Biochemist: This site on Paenibacillus RNA polymerase subunit sigma-70 sets greasy helical surfaces beside a loop rich in acids. How does a small binder cover the first without stranding the charges of the second?

Target: MTPAQLTIAAQKGDAEAFAALMEMHQSRLYRIAYAYLHNEGDALEAIQETTFRAYRKLQKLKEPSYFATWVIRILLNYCADERKRKSRFSHVTEIHEPSGWDRPEDPDLAAAVTGLDRNCKQIIILSYFEGFSLTEVADILEIPTGTVKSRLHRALGQLRDQLETKGDASS

Starting minibinder: MKEQVEAVVRAAEEFAGNPRNRRLKDYLIEVRDAADLADPADDFRVRYSLFQLALYVDILRHGQ

Structural biologist: It starts with helix 3 against the target's helices and helix 2 beside the acidic loop. All structures and binding changes here are computed, not measured.

Biochemist: Is R23->L + D58->W deleterious to binding?

Structural biologist: Yes, it is predicted to be, so the starting sequence remains the working design. R23, on helix 2, forms salt bridges with target D106 and D168, while D58, on helix 3, hydrogen-bonds to target Y128. Nonpolar bulk is an unlikely substitute for either, but the variant has no reliable placement to show which matters.

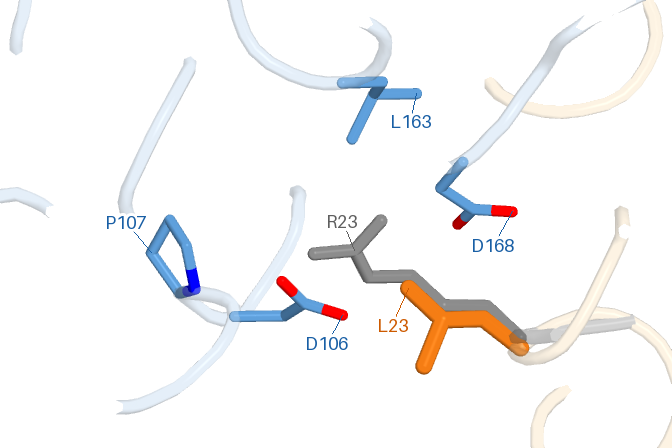
R23->L laid onto the earlier pose near target D106 and D168, with the old side chain gray, the new orange and target residues blue. Throughout, dashed lines are the polar contacts of just the one model drawn; the text counts only contacts that most of the models share.

Biochemist: Does Y27->R + Q52->E make the association less stable?

Structural biologist: No, predicted stability rises, and this becomes the working design. The binder shifts, and position 27, on helix 2, moves its backbone hydrogen bond from target L109 to P104. On helix 3, Q52 only grazes the target, whereas E52 lies against E105, D106, L109 and F129 and bonds to the D106 backbone. Closer engagement of the loop may explain the gain, though the substitutions share the credit.

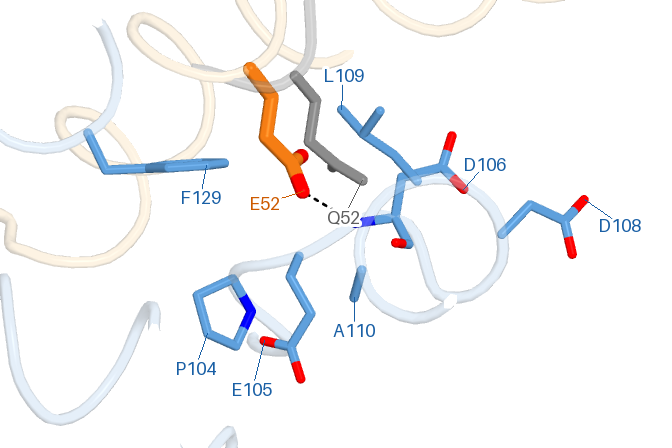
Q52->E among target E105, D106, L109 and F129.

Biochemist: Which way does affinity move with F44->V + E52->D?

Structural biologist: Sharply downward in the prediction, with no dependable pose. F44, on helix 3, rests on target Y30, R31, Y34 and P104. Valine may cover too little of that patch, and aspartate may fall short of the D106 backbone.

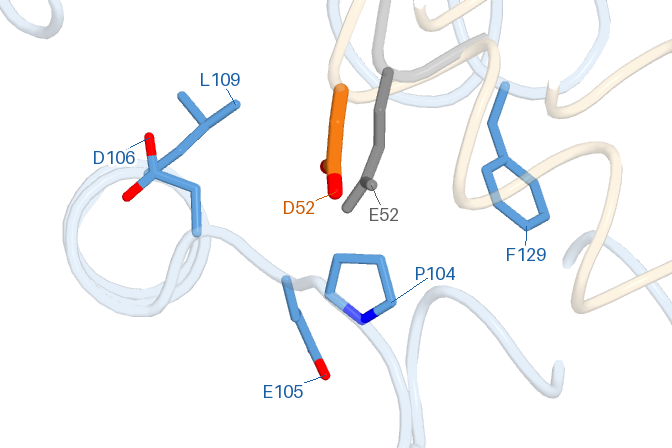
E52->D near target E105, D106 and L109.

Biochemist: Were the binder to carry F51->A, how would it fare?

Structural biologist: Likely on par with the working design, which stays. This helix 3 ring touches target Y128 and F129, and alanine keeps only F129. Binder F44 and R45 pick up target W101, perhaps compensating.

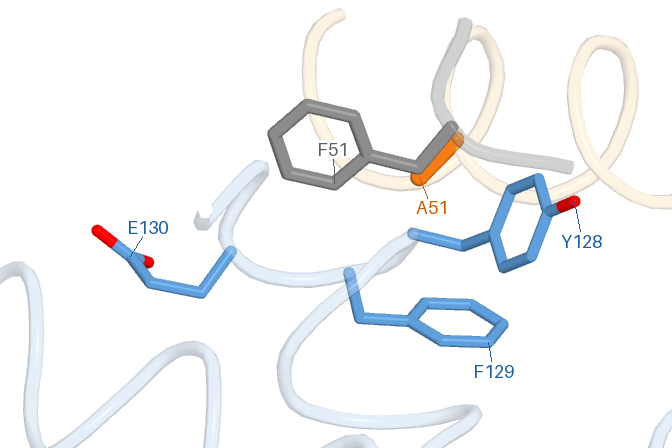
F51->A beside target Y128 and F129.

Biochemist: Does R27->A + G63->Q improve complementarity?

Structural biologist: No, predicted binding worsens. Alanine gives up the hydrogen bond to target P104, the binder shifts, and E52 loses its packing on target D106. Q63, at the end of helix 3, reaches target R160, apparently too little in return.

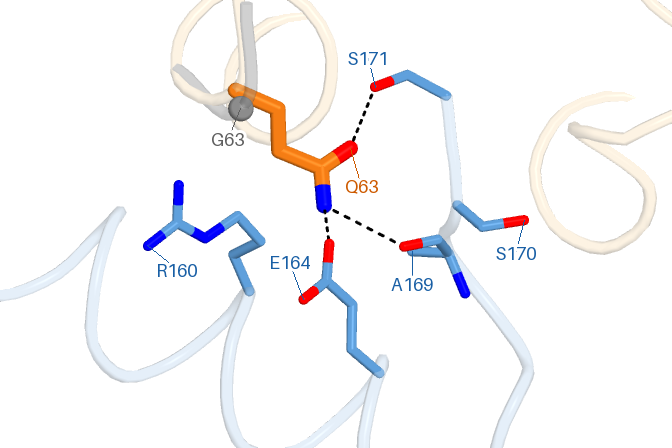
G63->Q near target R160.

Biochemist: Would A38->S harm binding?

Structural biologist: Yes, severely, according to the prediction, and the pose becomes uncertain. A38 sits in a binder loop with no lasting target contact, so the interface offers no explanation. Serine might disturb the turn leading toward helix 3.

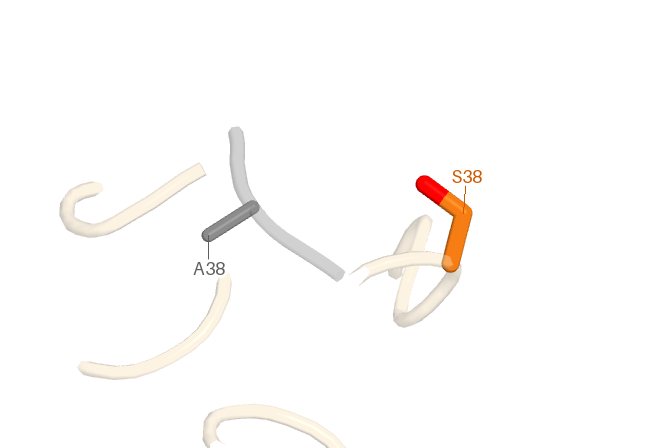
A38->S laid onto the earlier pose, with no target residue close enough to draw.

Biochemist: Does R47->N + E52->Q destabilize the complex?

Structural biologist: Yes, it is predicted to be much less stable, with no trustworthy placement. R47, on helix 3, lies against target R31 despite their like charges. Asparagine removes that repulsion but also the long side chain, and glutamine reverses part of the earlier gain's pair of substitutions. Either could be responsible.

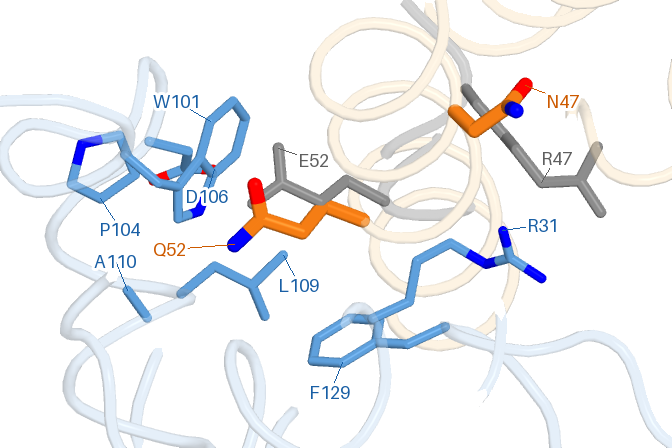
R47->N + E52->Q with target R31, D106, L109 and F129.

Biochemist: Where does affinity go with E30->F + E52->F?

Structural biologist: Far down, as modelled, and again no pose is convincing. E30, on helix 2, makes no regular target contact. A ring at 52 cannot reproduce glutamate's hydrogen bond to the target loop, though the change at 30 could also hurt.

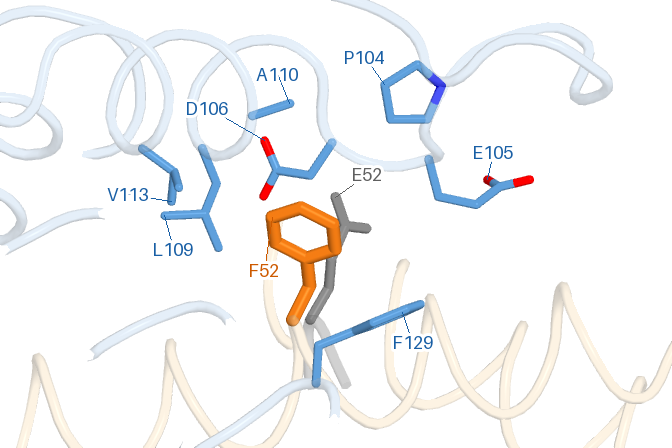
E52->F near target D106, L109 and F129.

Biochemist: How would a binder with V8->L + N21->A compare?

Structural biologist: Likely far better, and it becomes the working design. Neither position, on helices 1 and 2 respectively, holds onto the target before or after. Yet binder R20 gains salt bridges to target D106 and D108, while R23 lets go of D108 and R27 of P104. Leucine and alanine both favor helices, so I infer an indirect effect on how helix 2 presents its arginines.

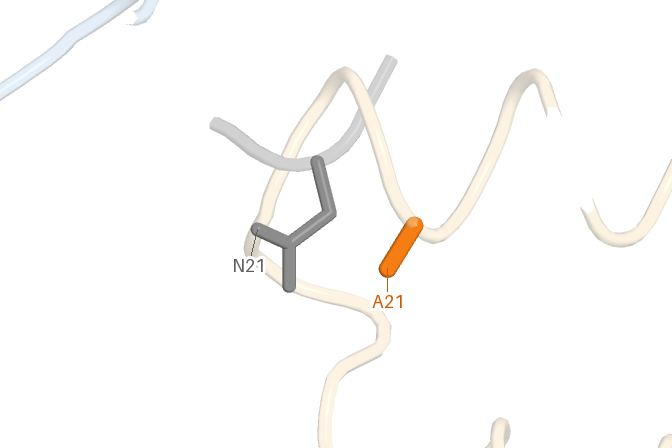
N21->A, with the old binder laid onto the new pose and no target residue close enough to draw.

Biochemist: Does G17->Q + H62->T give a better fit?

Structural biologist: No, predicted binding is about the same, so neither is kept. Position 17, in a loop, stays clear of the target. Threonine at 62, late in helix 3, keeps target L156 but loses the hydrogen bond to H153, which therefore looks dispensable. Binder P19 also gains target S171.

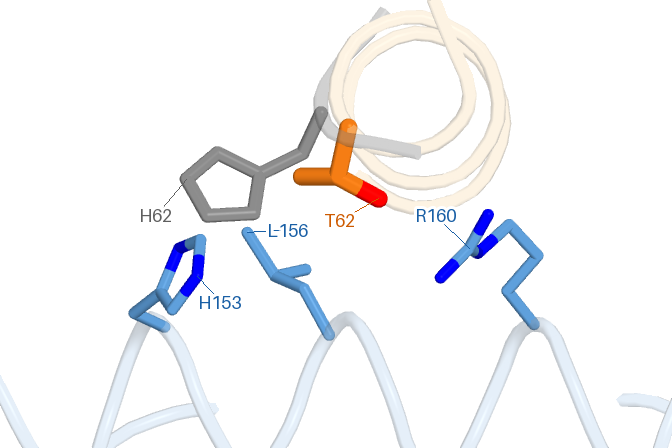
H62->T beside target H153 and L156.

Biochemist: Is L55->V deleterious?

Structural biologist: Yes, the prediction is weaker binding. From the middle of helix 3, leucine reaches target L109, I124, Y128 and L159. Valine retains only Y128, and polar links to target D106, H153 and D168 lapse elsewhere. This hydrophobic pocket seems to need leucine's reach.

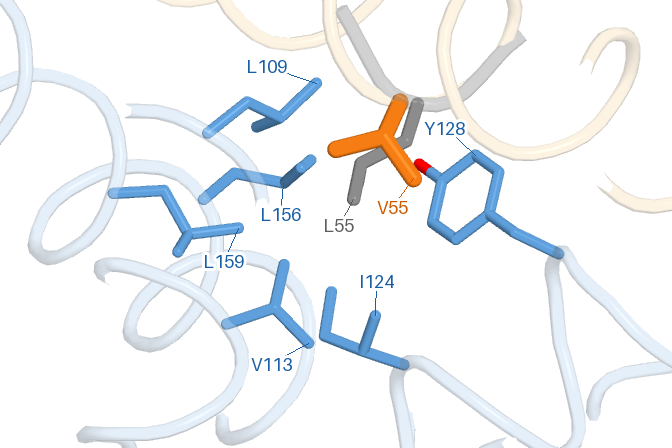
L55->V amid target L109, I124, Y128 and L159.

Biochemist: Does F44->L + F51->L loosen the association?

Structural biologist: Yes, greatly, in the model. L51 still touches target Y128 and F129, but L44 disengages from the patch of Y30, R31, Y34, W101 and F129. That points toward 44, where a flat ring probably suits the aromatic neighbors, although this step doesn't isolate it.

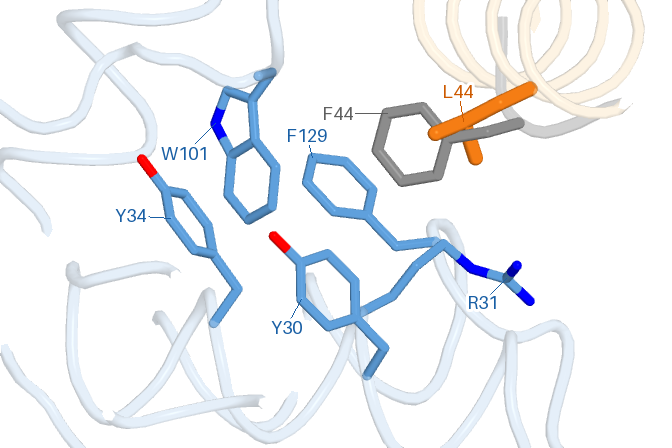
F44->L facing target Y30, R31, Y34 and W101.

Biochemist: Which direction does affinity take with R20->I + E52->K?

Structural biologist: Steeply downward, as computed. Isoleucine on helix 2 forfeits the salt bridges to target D106, D108 and D168. K52 pairs with target D102 but loses the D106 backbone bond. I suspect the missing arginine, since it leaves a cluster of acids less well matched.

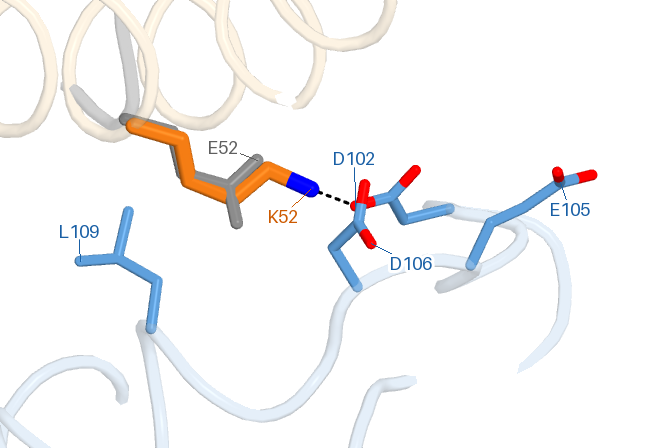
E52->K near target D102, E105 and D106.

Biochemist: With R27->I + L60->F, how would the binder do?

Structural biologist: Likely far worse. R27 by now forms a salt bridge with target E105, and isoleucine finds no partner. Position 60, on helix 3, only brushes target R160 with either side chain, so losing the charge at 27 is the more plausible cause.

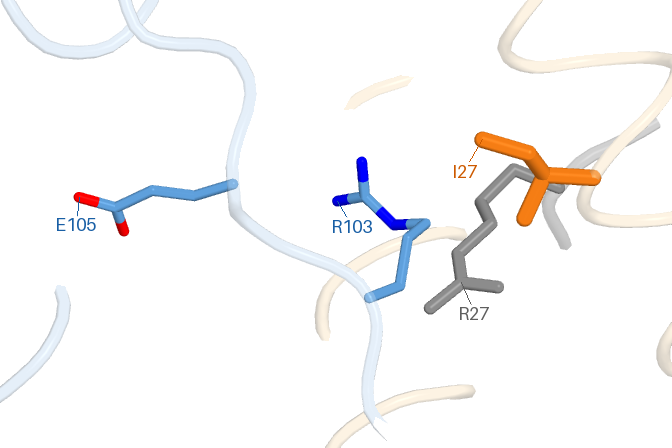
R27->I near target R103 and E105.

Biochemist: Does F51->A improve complementarity in the present background?

Structural biologist: Yes, predicted binding improves, and it joins the working design. Alanine again keeps target F129 and drops Y128. This time binder L24 gains target D106, F44 gains P104 and Y48 gains Y34, although R27 releases E105. Less bulk may let the neighbors settle, a benefit that seems to depend on the rest of the sequence.

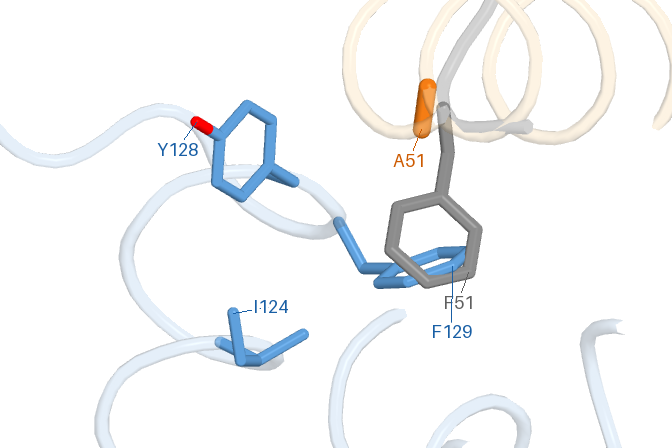
F51->A with target I124, Y128 and F129.

Biochemist: Is L24->Y + E52->K bad for binding?

Structural biologist: No, it is predicted to be neutral, and the working design stands. On helix 2, Y24 trades leucine's contact with target D106 for hydrogen bonds to D108 and the L109 backbone. K52 takes up a salt bridge with target D108 as R20 loses its own. So 52 need not be acidic, at least alongside Y24.

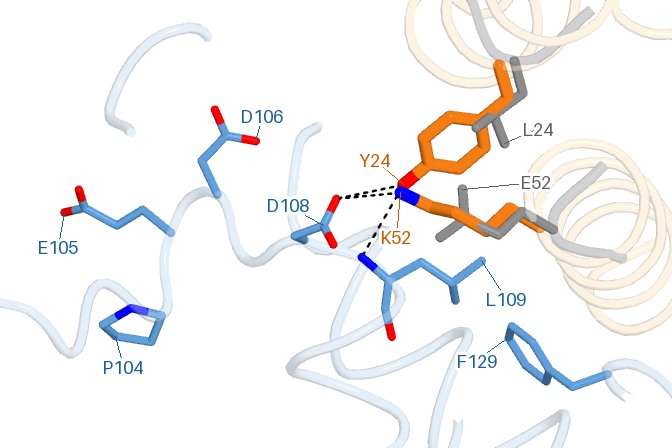
L24->Y + E52->K near target D106, D108 and L109.

Biochemist: Does F44->Y make the association less stable?

Structural biologist: Yes, modelled stability falls, so phenylalanine stays. Tyrosine keeps target R31 and Y34 but loses Y30 and P104, and binder Y48 loses its hydrogen bond to target H38. The added hydroxyl probably seats the ring differently.

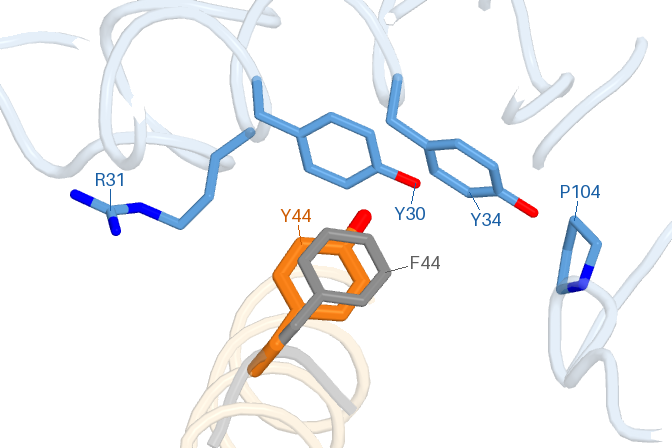
F44->Y beside target Y30, R31, Y34 and P104.

Biochemist: Which design comes out best overall?

Structural biologist: The one carrying V8->L + N21->A + Y27->R + F51->A + Q52->E. It is predicted to bind far better than the start, with a confidently modelled interface.

Final sequence: MKEQVEALVRAAEEFAGNPRARRLKDRLIEVRDAADLADPADDFRVRYSLAELALYVDILRHGQ

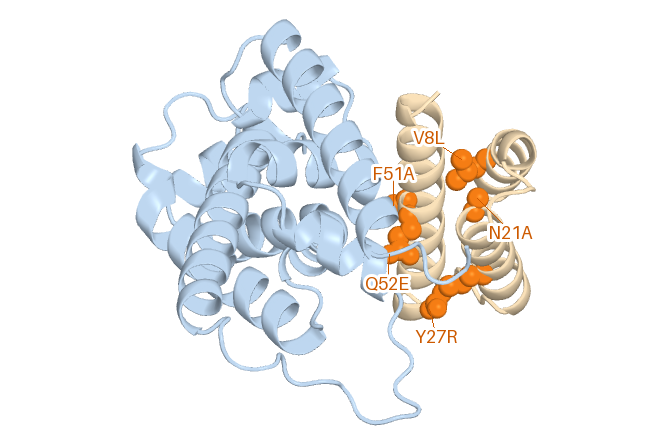
The whole final complex, with the target pale blue, the binder pale orange and side chains that differ from the start as orange spheres.

Biochemist: What does this target want from a binder?

Structural biologist: The predictions favor a helix 3 with phenylalanine at 44 against target Y30, R31 and Y34, leucine at 55 in the pocket of L109, I124, Y128 and L159, and a small residue at 51. Binder Y48, Y56 and I59 extend that face, though no substitution probes them.

For the acidic loop, they favor arginines at 20 and 27 and a long charged side chain at 52, either glutamate or, with Y24, lysine. That evidence comes from paired substitutions, as does the preference for L8 and A21 away from the interface.

They disfavor shortening L55, replacing F44 even with tyrosine, and swapping helix 2 arginines for nonpolar residues. They also favor keeping A38, since even a residue that misses the target can matter.